The target, a DUF302 domain-containing protein from Gemella (possibly a single domain of it): MEKYLINDEFVNVKSRIEEYLEKNNIHQFLNINQGEYAKNVDLELEDIQYVIFGNPKVGTLLMQDDLYLSFNLPLKLLLIKREDKTEVLYEKPTSWLKEDHSDRIKEILPKMDNLYLDIIKHLEA

The starting design, a 65-residue minibinder: NNPYVSMSKILEQYPDMVEGFLKRARELIEEYGFTKEQARRSIVIDMLLYNATDEQLAEFEKELN

Computed backbone of the complex, before any changes:
Amino acid sequence: MEKYLINDEFVNVKSRIEEYLEKNNIHQFLNINQGEYAKNVDLELEDIQYVIFGNPKVGTLLMQDDLYLSFNLPLKLLLIKREDKTEVLYEKPTSWLKEDHSDRIKEILPKMDNLYLDIIKHLEA
Amino acid sequence: NNPYVSMSKILEQYPDMVEGFLKRARELIEEYGFTKEQARRSIVIDMLLYNATDEQLAEFEKELN
């Protein structure tokens, strides 16, 4: 699991990720805010945002070659409020690689690693 | 070998996304020794990740030739 502490407030990091995805024409499938769900049952929790994103065309190619990648996909970021900073977490897609994976999977997963790293570098700038 | 590069920073430099993808494909050929087919295959994956349209994919393939 990759974890980065971003020196920016939770609300700002969330907005910067959403704007980055929009600017780069990357689909956002779902947003899940665990803090909002806690409020719905009258409990307290820090802001925790699950950002689920990607391109169905790429995900489908991967899952055609290994259906069990459907457990790992779509791509996702987890944002956790830490006072005036934000933790950003993800699982590295190349950590899903198996020796018997197709050449297509072996080519795509490293590029997904780079997509995450590009987002992180954007947030750290 | 396919070293990390910020695709989004490359694409920012061009009003047309296809020009950014072409720039990276040509860099792979000229700087990293990829064949044209290797570069095309690699950059098509990036284009799909960035949700390129069928028209943009066709333009890329035409202009790379």

The site was mostly helical. On the target, it combined nonpolar side chains (I26, V58, I108, M112, L115) with lysines (K23, K57, K111, K121), acids (E107, D118) and several asparagines. The binder met it with helix 3, the N-terminal loop, helix 1 and a few residues just beyond helix 3.

All structures and binding outcomes described here were computed, and none was measured. Each variant was built from and compared with the best design so far, called the reference, and its swaps were carried forward only if it became the new reference.

The first swap, L49F, enlarged a helix 3 leucine that lay against the target's V58, K111 and M112. The modelled interface was about as good as before, and the leucine stayed. Phenylalanine touched the same residues, suggesting that there was room for a ring but little to gain from one.

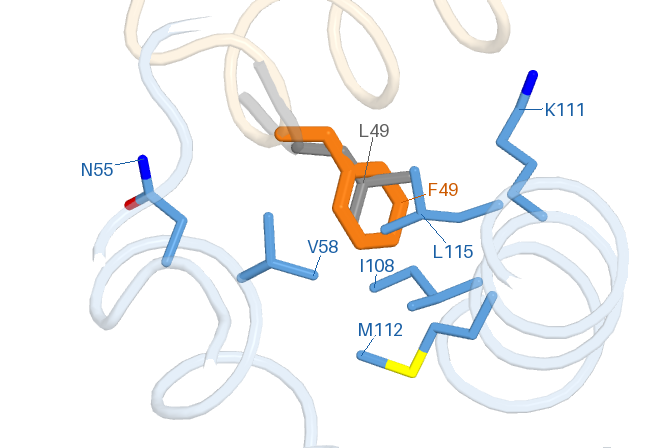
L49F, with the old side chain in gray, the new one in orange and target residues, including V58, K111 and M112, in blue. Here and below, any dashes link polar atoms that lie close in one sampled model; the text follows the consensus of the predictions, so the two can differ.

Y50F removed the hydroxyl from the neighbouring tyrosine, which rested on the target's N24, I26 and L115 and made a backbone hydrogen bond to N25. The modelled interface improved, making this variant the reference. The ring still met N24 and L115, though the I26 and N25 contacts were gone. The hydroxyl may have been costly to bury in this partly nonpolar spot.

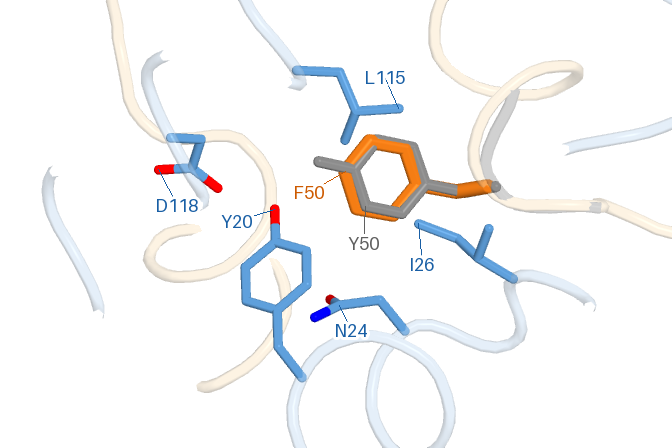
Y50F beside the target's N24, I26 and L115.

In the binder's N-terminal loop, N2E replaced an asparagine that only grazed the target's K111. This swap improved the modelled interface and joined Y50F in the reference. Glutamate formed a salt bridge with K111, and that charge pairing was the likely source of the gain.

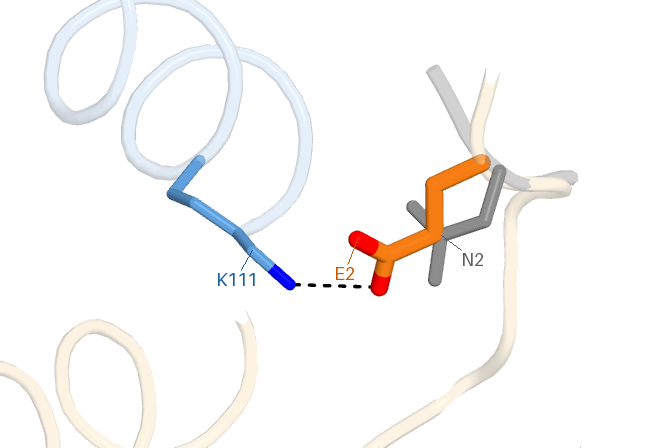
N2E with the target's K111.

F50A cut away the binder ring that leaned on the target's N24 and L115. The modelled interface deteriorated sharply. Alanine scarcely reached N24 and N25, and the binder's Y4 also lost contact with the target's L117 and K121. A methyl group was probably too small to fill the space left by the ring.

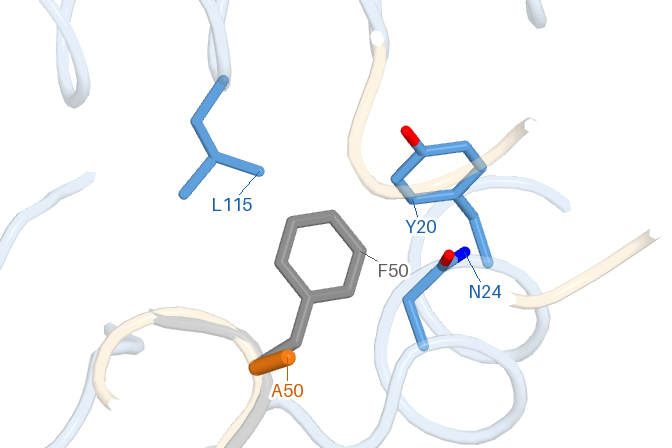
F50A near the target's Y20, N24 and L115.

D46L exchanged a helix 3 aspartate, salt-bridged to the target's K111, for a nonpolar residue of similar shape. With leucine there, the modelled interface deteriorated. It still touched K111, but apparently offered nothing to make up for the missing charge pair. The binder's F50 also slipped off the target's L115.

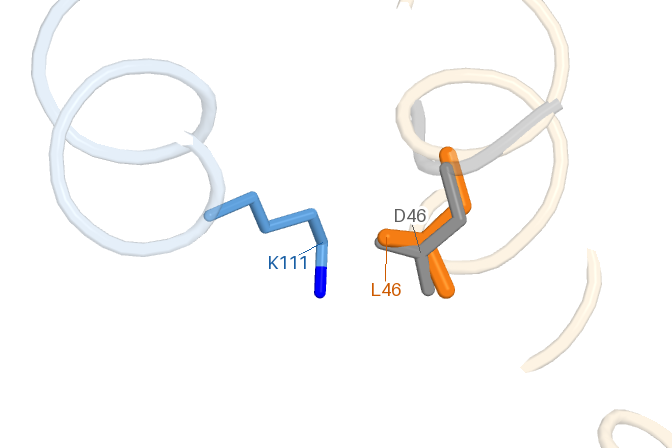
D46L next to the target's K111.

Y4V shortened a loop tyrosine that lay across the target's N114, L117 and K121 and hydrogen-bonded to D118. The modelled interface deteriorated. Valine reached only N114, so the tyrosine's breadth, its hydroxyl or both probably helped hold the loop against this target helix.

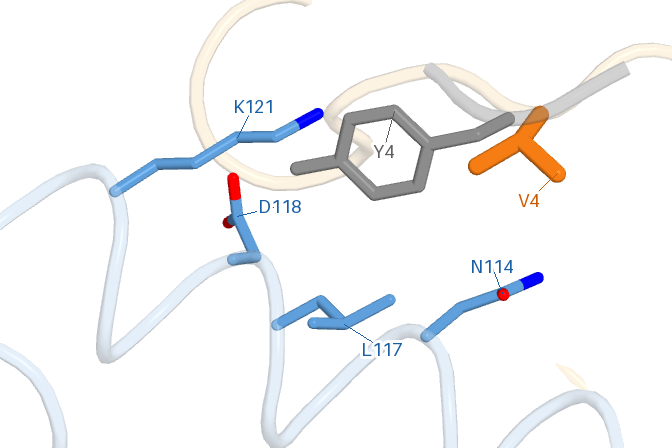
Y4V with the target's N114, L117, D118 and K121.

D46Y put an aromatic ring in place of the aspartate paired with the target's K111. The result was a deterioration of the modelled interface. Tyrosine lay against K111 and hydrogen-bonded to the target's N114, which seemingly did not repay the loss of both the salt bridge and the hydrogen bond from the binder's S42 to K111.

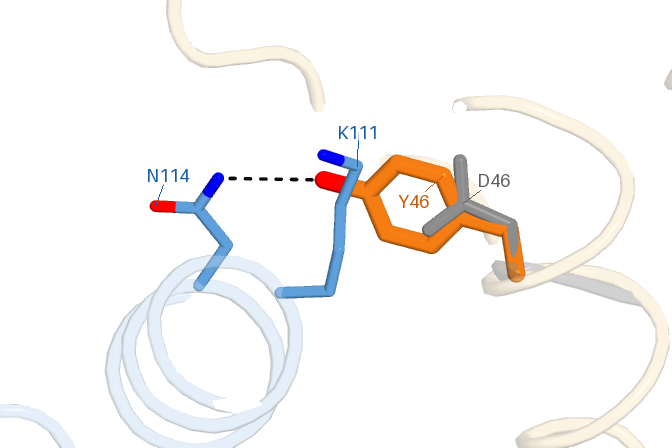
D46Y beside the target's K111 and N114.

The next variant combined E2N and Y4F, changing the glutamate bridged to the target's K111 and the tyrosine bonded to its D118. Together they made the modelled interface deteriorate. Asparagine hardly touched K111, while phenylalanine kept the ring contacts without the hydrogen bond. Since E2N undid an earlier gain, the result could not show whether the hydroxyl mattered.

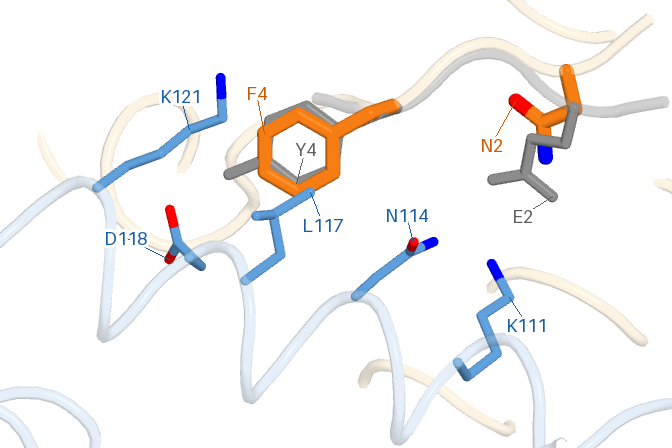
Y4F and E2N, with target residues including K111, N114 and D118.

S42Q lengthened a helix 3 serine that hydrogen-bonded to the target's K111. The modelled interface deteriorated. Glutamine rested against the lysine without bonding to it, perhaps because the longer side chain carried its polar end past the useful position.

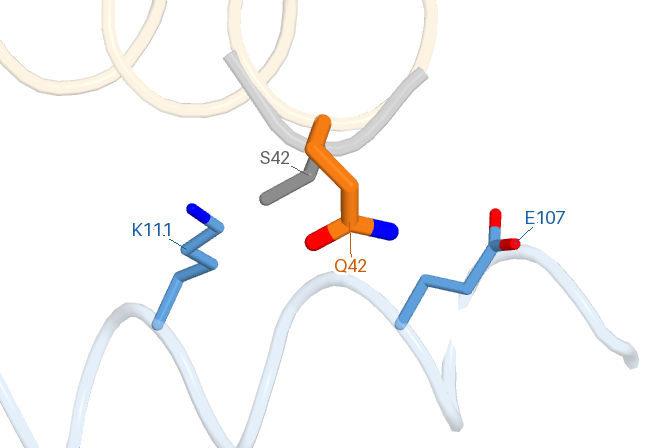
S42Q near the target's E107 and K111.

On helix 1, E12R reversed the charge of a glutamate that formed a salt bridge with the target's K23. The modelled interface held roughly level, and the reference was unchanged. Arginine found no lasting partner on the target. The original bridge probably contributed little, as is common for charge pairs exposed to water.

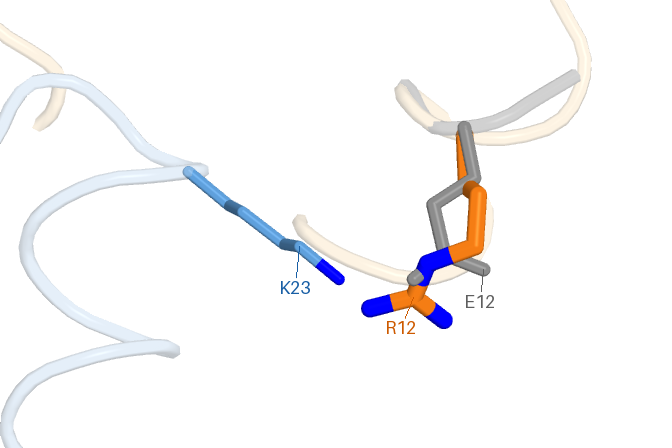
E12R with the target's K23.

E2P and E12M together replaced the glutamates paired with the target's K111 and K23, respectively. In this variant the modelled interface deteriorated. Proline made no stable contact, methionine lay against K23, and the binder's S8 traded a hydrogen bond to the target's D118 for one to N24. Earlier results made position 2 the likelier cause, although neither swap was tested alone.

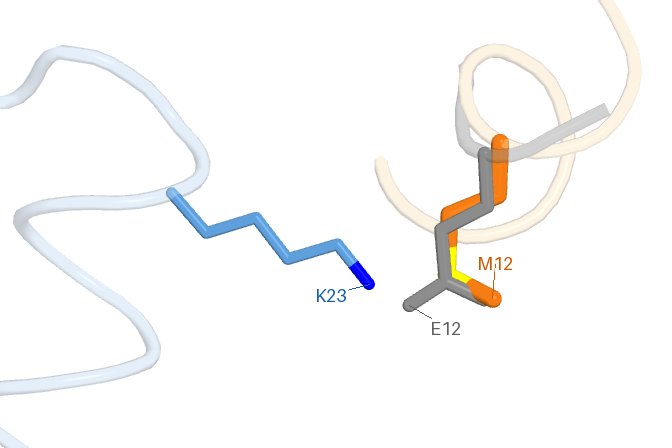
E12M beside the target's K23.

S6V removed a loop hydroxyl that hydrogen-bonded to the target's D118. The modelled interface deteriorated. Valine touched the target's K121 instead, and the binder's Y4 lost its contact with that lysine. New backbone hydrogen bonds appeared nearby, but a small polar side chain seemed to suit the acid better.

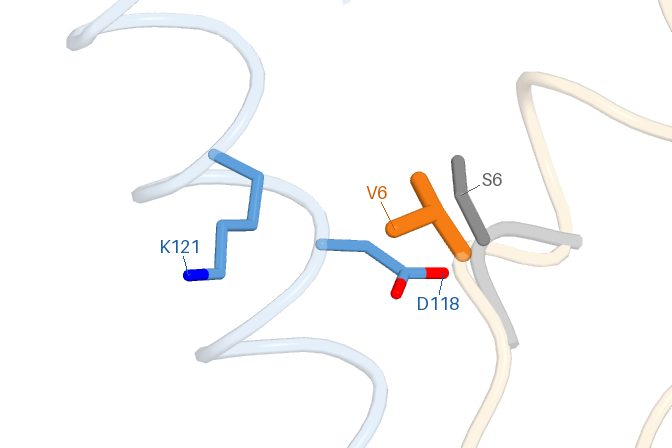
S6V with the target's D118 and K121.

D54E extended a helix 4 aspartate that was salt-bridged to the target's K57. This made little difference to the modelled interface, so aspartate stayed. Glutamate formed the same bridge, presumably because the flexible lysine could accommodate either length.

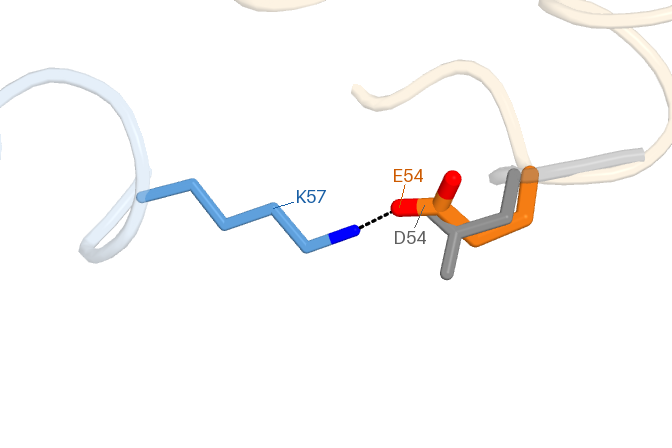
D54E next to the target's K57.

In the loop after helix 3, N51G deleted a side chain that rested on the target's N25. The modelled interface improved, and the swap entered the reference. Glycine only brushed the target's N25 and N55, but the backbone of the binder's L49 gained a hydrogen bond to N55. Glycine's conformational freedom may have let the end of the helix settle into place.

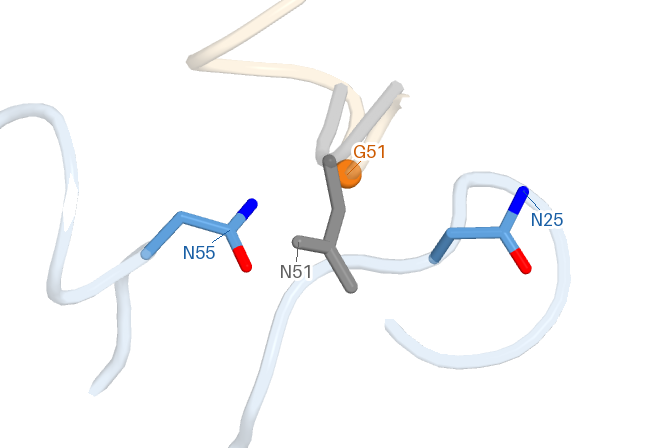
N51G near the target's N25 and N55.

I45Y and L49Y enlarged two helix 3 residues at once. The isoleucine had sat against the target's E107, I108 and K111, and the leucine against its V58, K111 and M112. A large deterioration of the modelled interface followed. The tyrosines reached further across the target, to R104 from position 45 and to I26, G54 and L115 from position 49. However, the backbone bond to N55 disappeared and the binder's F50 lost the target's L115. Crowding was a plausible cause, though it could not be assigned to either swap.

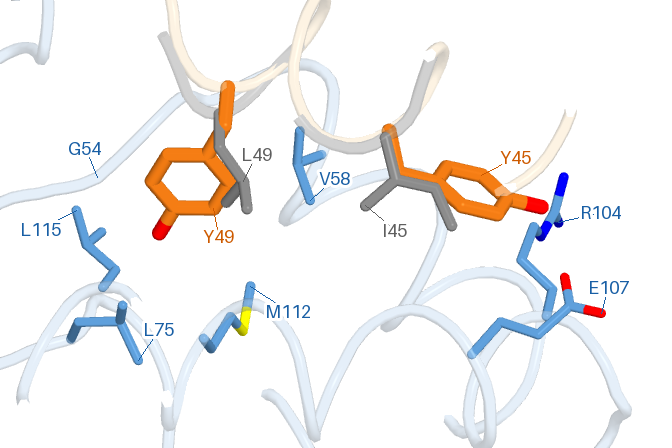
L49Y and I45Y among target residues including V58, R104, E107, M112 and L115.

D46W placed tryptophan where the binder's aspartate bridged to the target's K111. The modelled interface neither improved nor deteriorated appreciably, and the reference kept aspartate. The indole lay against the target's K111 and N114, and the backbone of the binder's V5 gained a hydrogen bond to N114. These contacts may have offset the lost charge pair in a way that leucine and tyrosine could not.

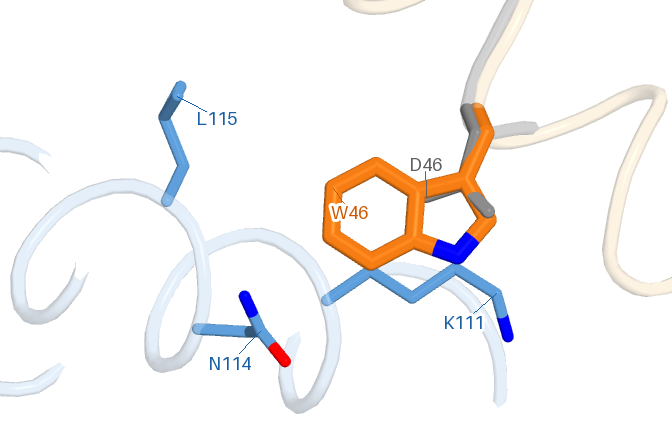
D46W with the target's K111, N114 and L115.

A52Q and E63Q changed a loop alanine that just grazed the target's K57 and a helix 4 glutamate with no regular target partner. The pair improved the modelled interface, and both were carried forward. The binder's Q52 only skimmed the target's N25 and K57, and its Q63 still had no partner. Elsewhere, the binder's S8 gained a backbone hydrogen bond to the target's D118, and the binder's M17 met the target's N24. These indirect changes did not clearly explain the gain or single out either swap.

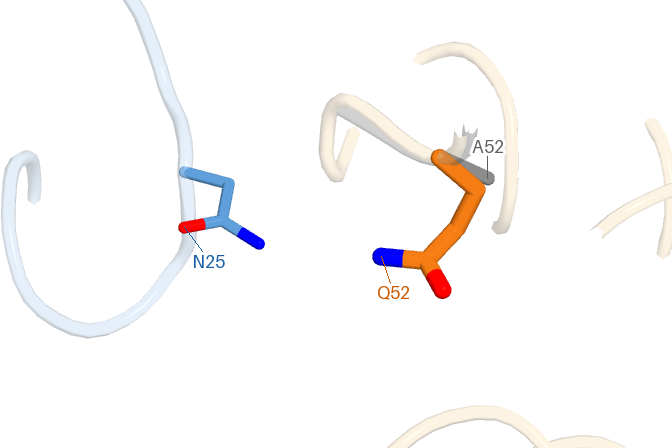
A52Q beside the target's N25.

M7N replaced a helix 1 methionine that made only glancing contact with the target's D118. The modelled interface deteriorated severely. Asparagine touched D118 just as lightly, so the contacts did not account for the result. One possibility was that methionine supported the binder's own fold.

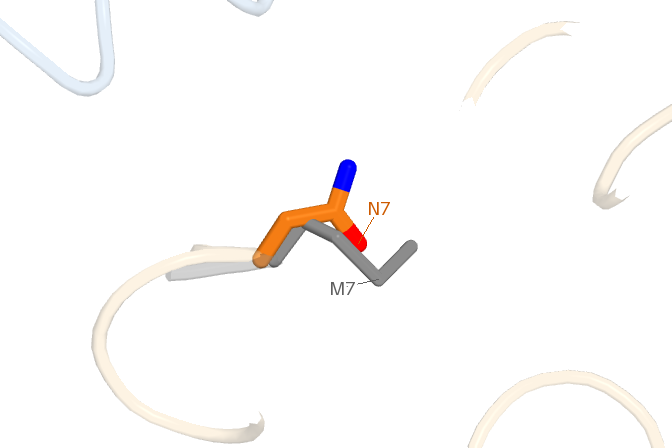
M7N, with no target residue near enough to be drawn.

The best design overall carried N2E, Y50F, N51G, A52Q and E63Q: NEPYVSMSKILEQYPDMVEGFLKRARELIEEYGFTKEQARRSIVIDMLLFGQTDEQLAEFEKQLN

Its modelled interface was greatly improved over that of the starting design and was predicted with confidence.

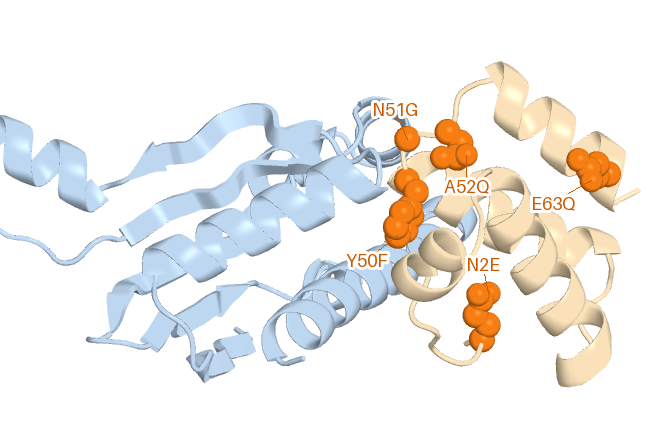
The whole final complex, with the target in pale blue, the binder in pale orange and side chains that differ from the start as orange spheres.

For this target, the predictions favored a nonpolar face on binder helix 3, with I45 and L49 covering the target's V58, I108 and M112, and a phenylalanine at 50 against the target's N24 and L115. They also favored surrounding the target's K111 with polar partners: acids at binder positions 2 and 46 and a short serine at 42. Of the replacements tried at 46, only tryptophan matched the acid. Around the target's D118, the preferred arrangement was a tyrosine at binder position 4, with hydrogen bonds from serines at 6 and 8. Glycine at binder position 51 and the glutamine pair at 52 and 63 helped despite little direct contact, while positions 12 and 54 tolerated the single swaps tried.

The predictions argued against shrinking the binder's rings at 4 or 50, replacing its serines at 6 or 42 with larger residues that lose the hydrogen bond, giving up a charge pair with the target's K111 without compensation, or putting tyrosines at both 45 and 49. They also favored keeping the binder's M7, even though it hardly touched the target.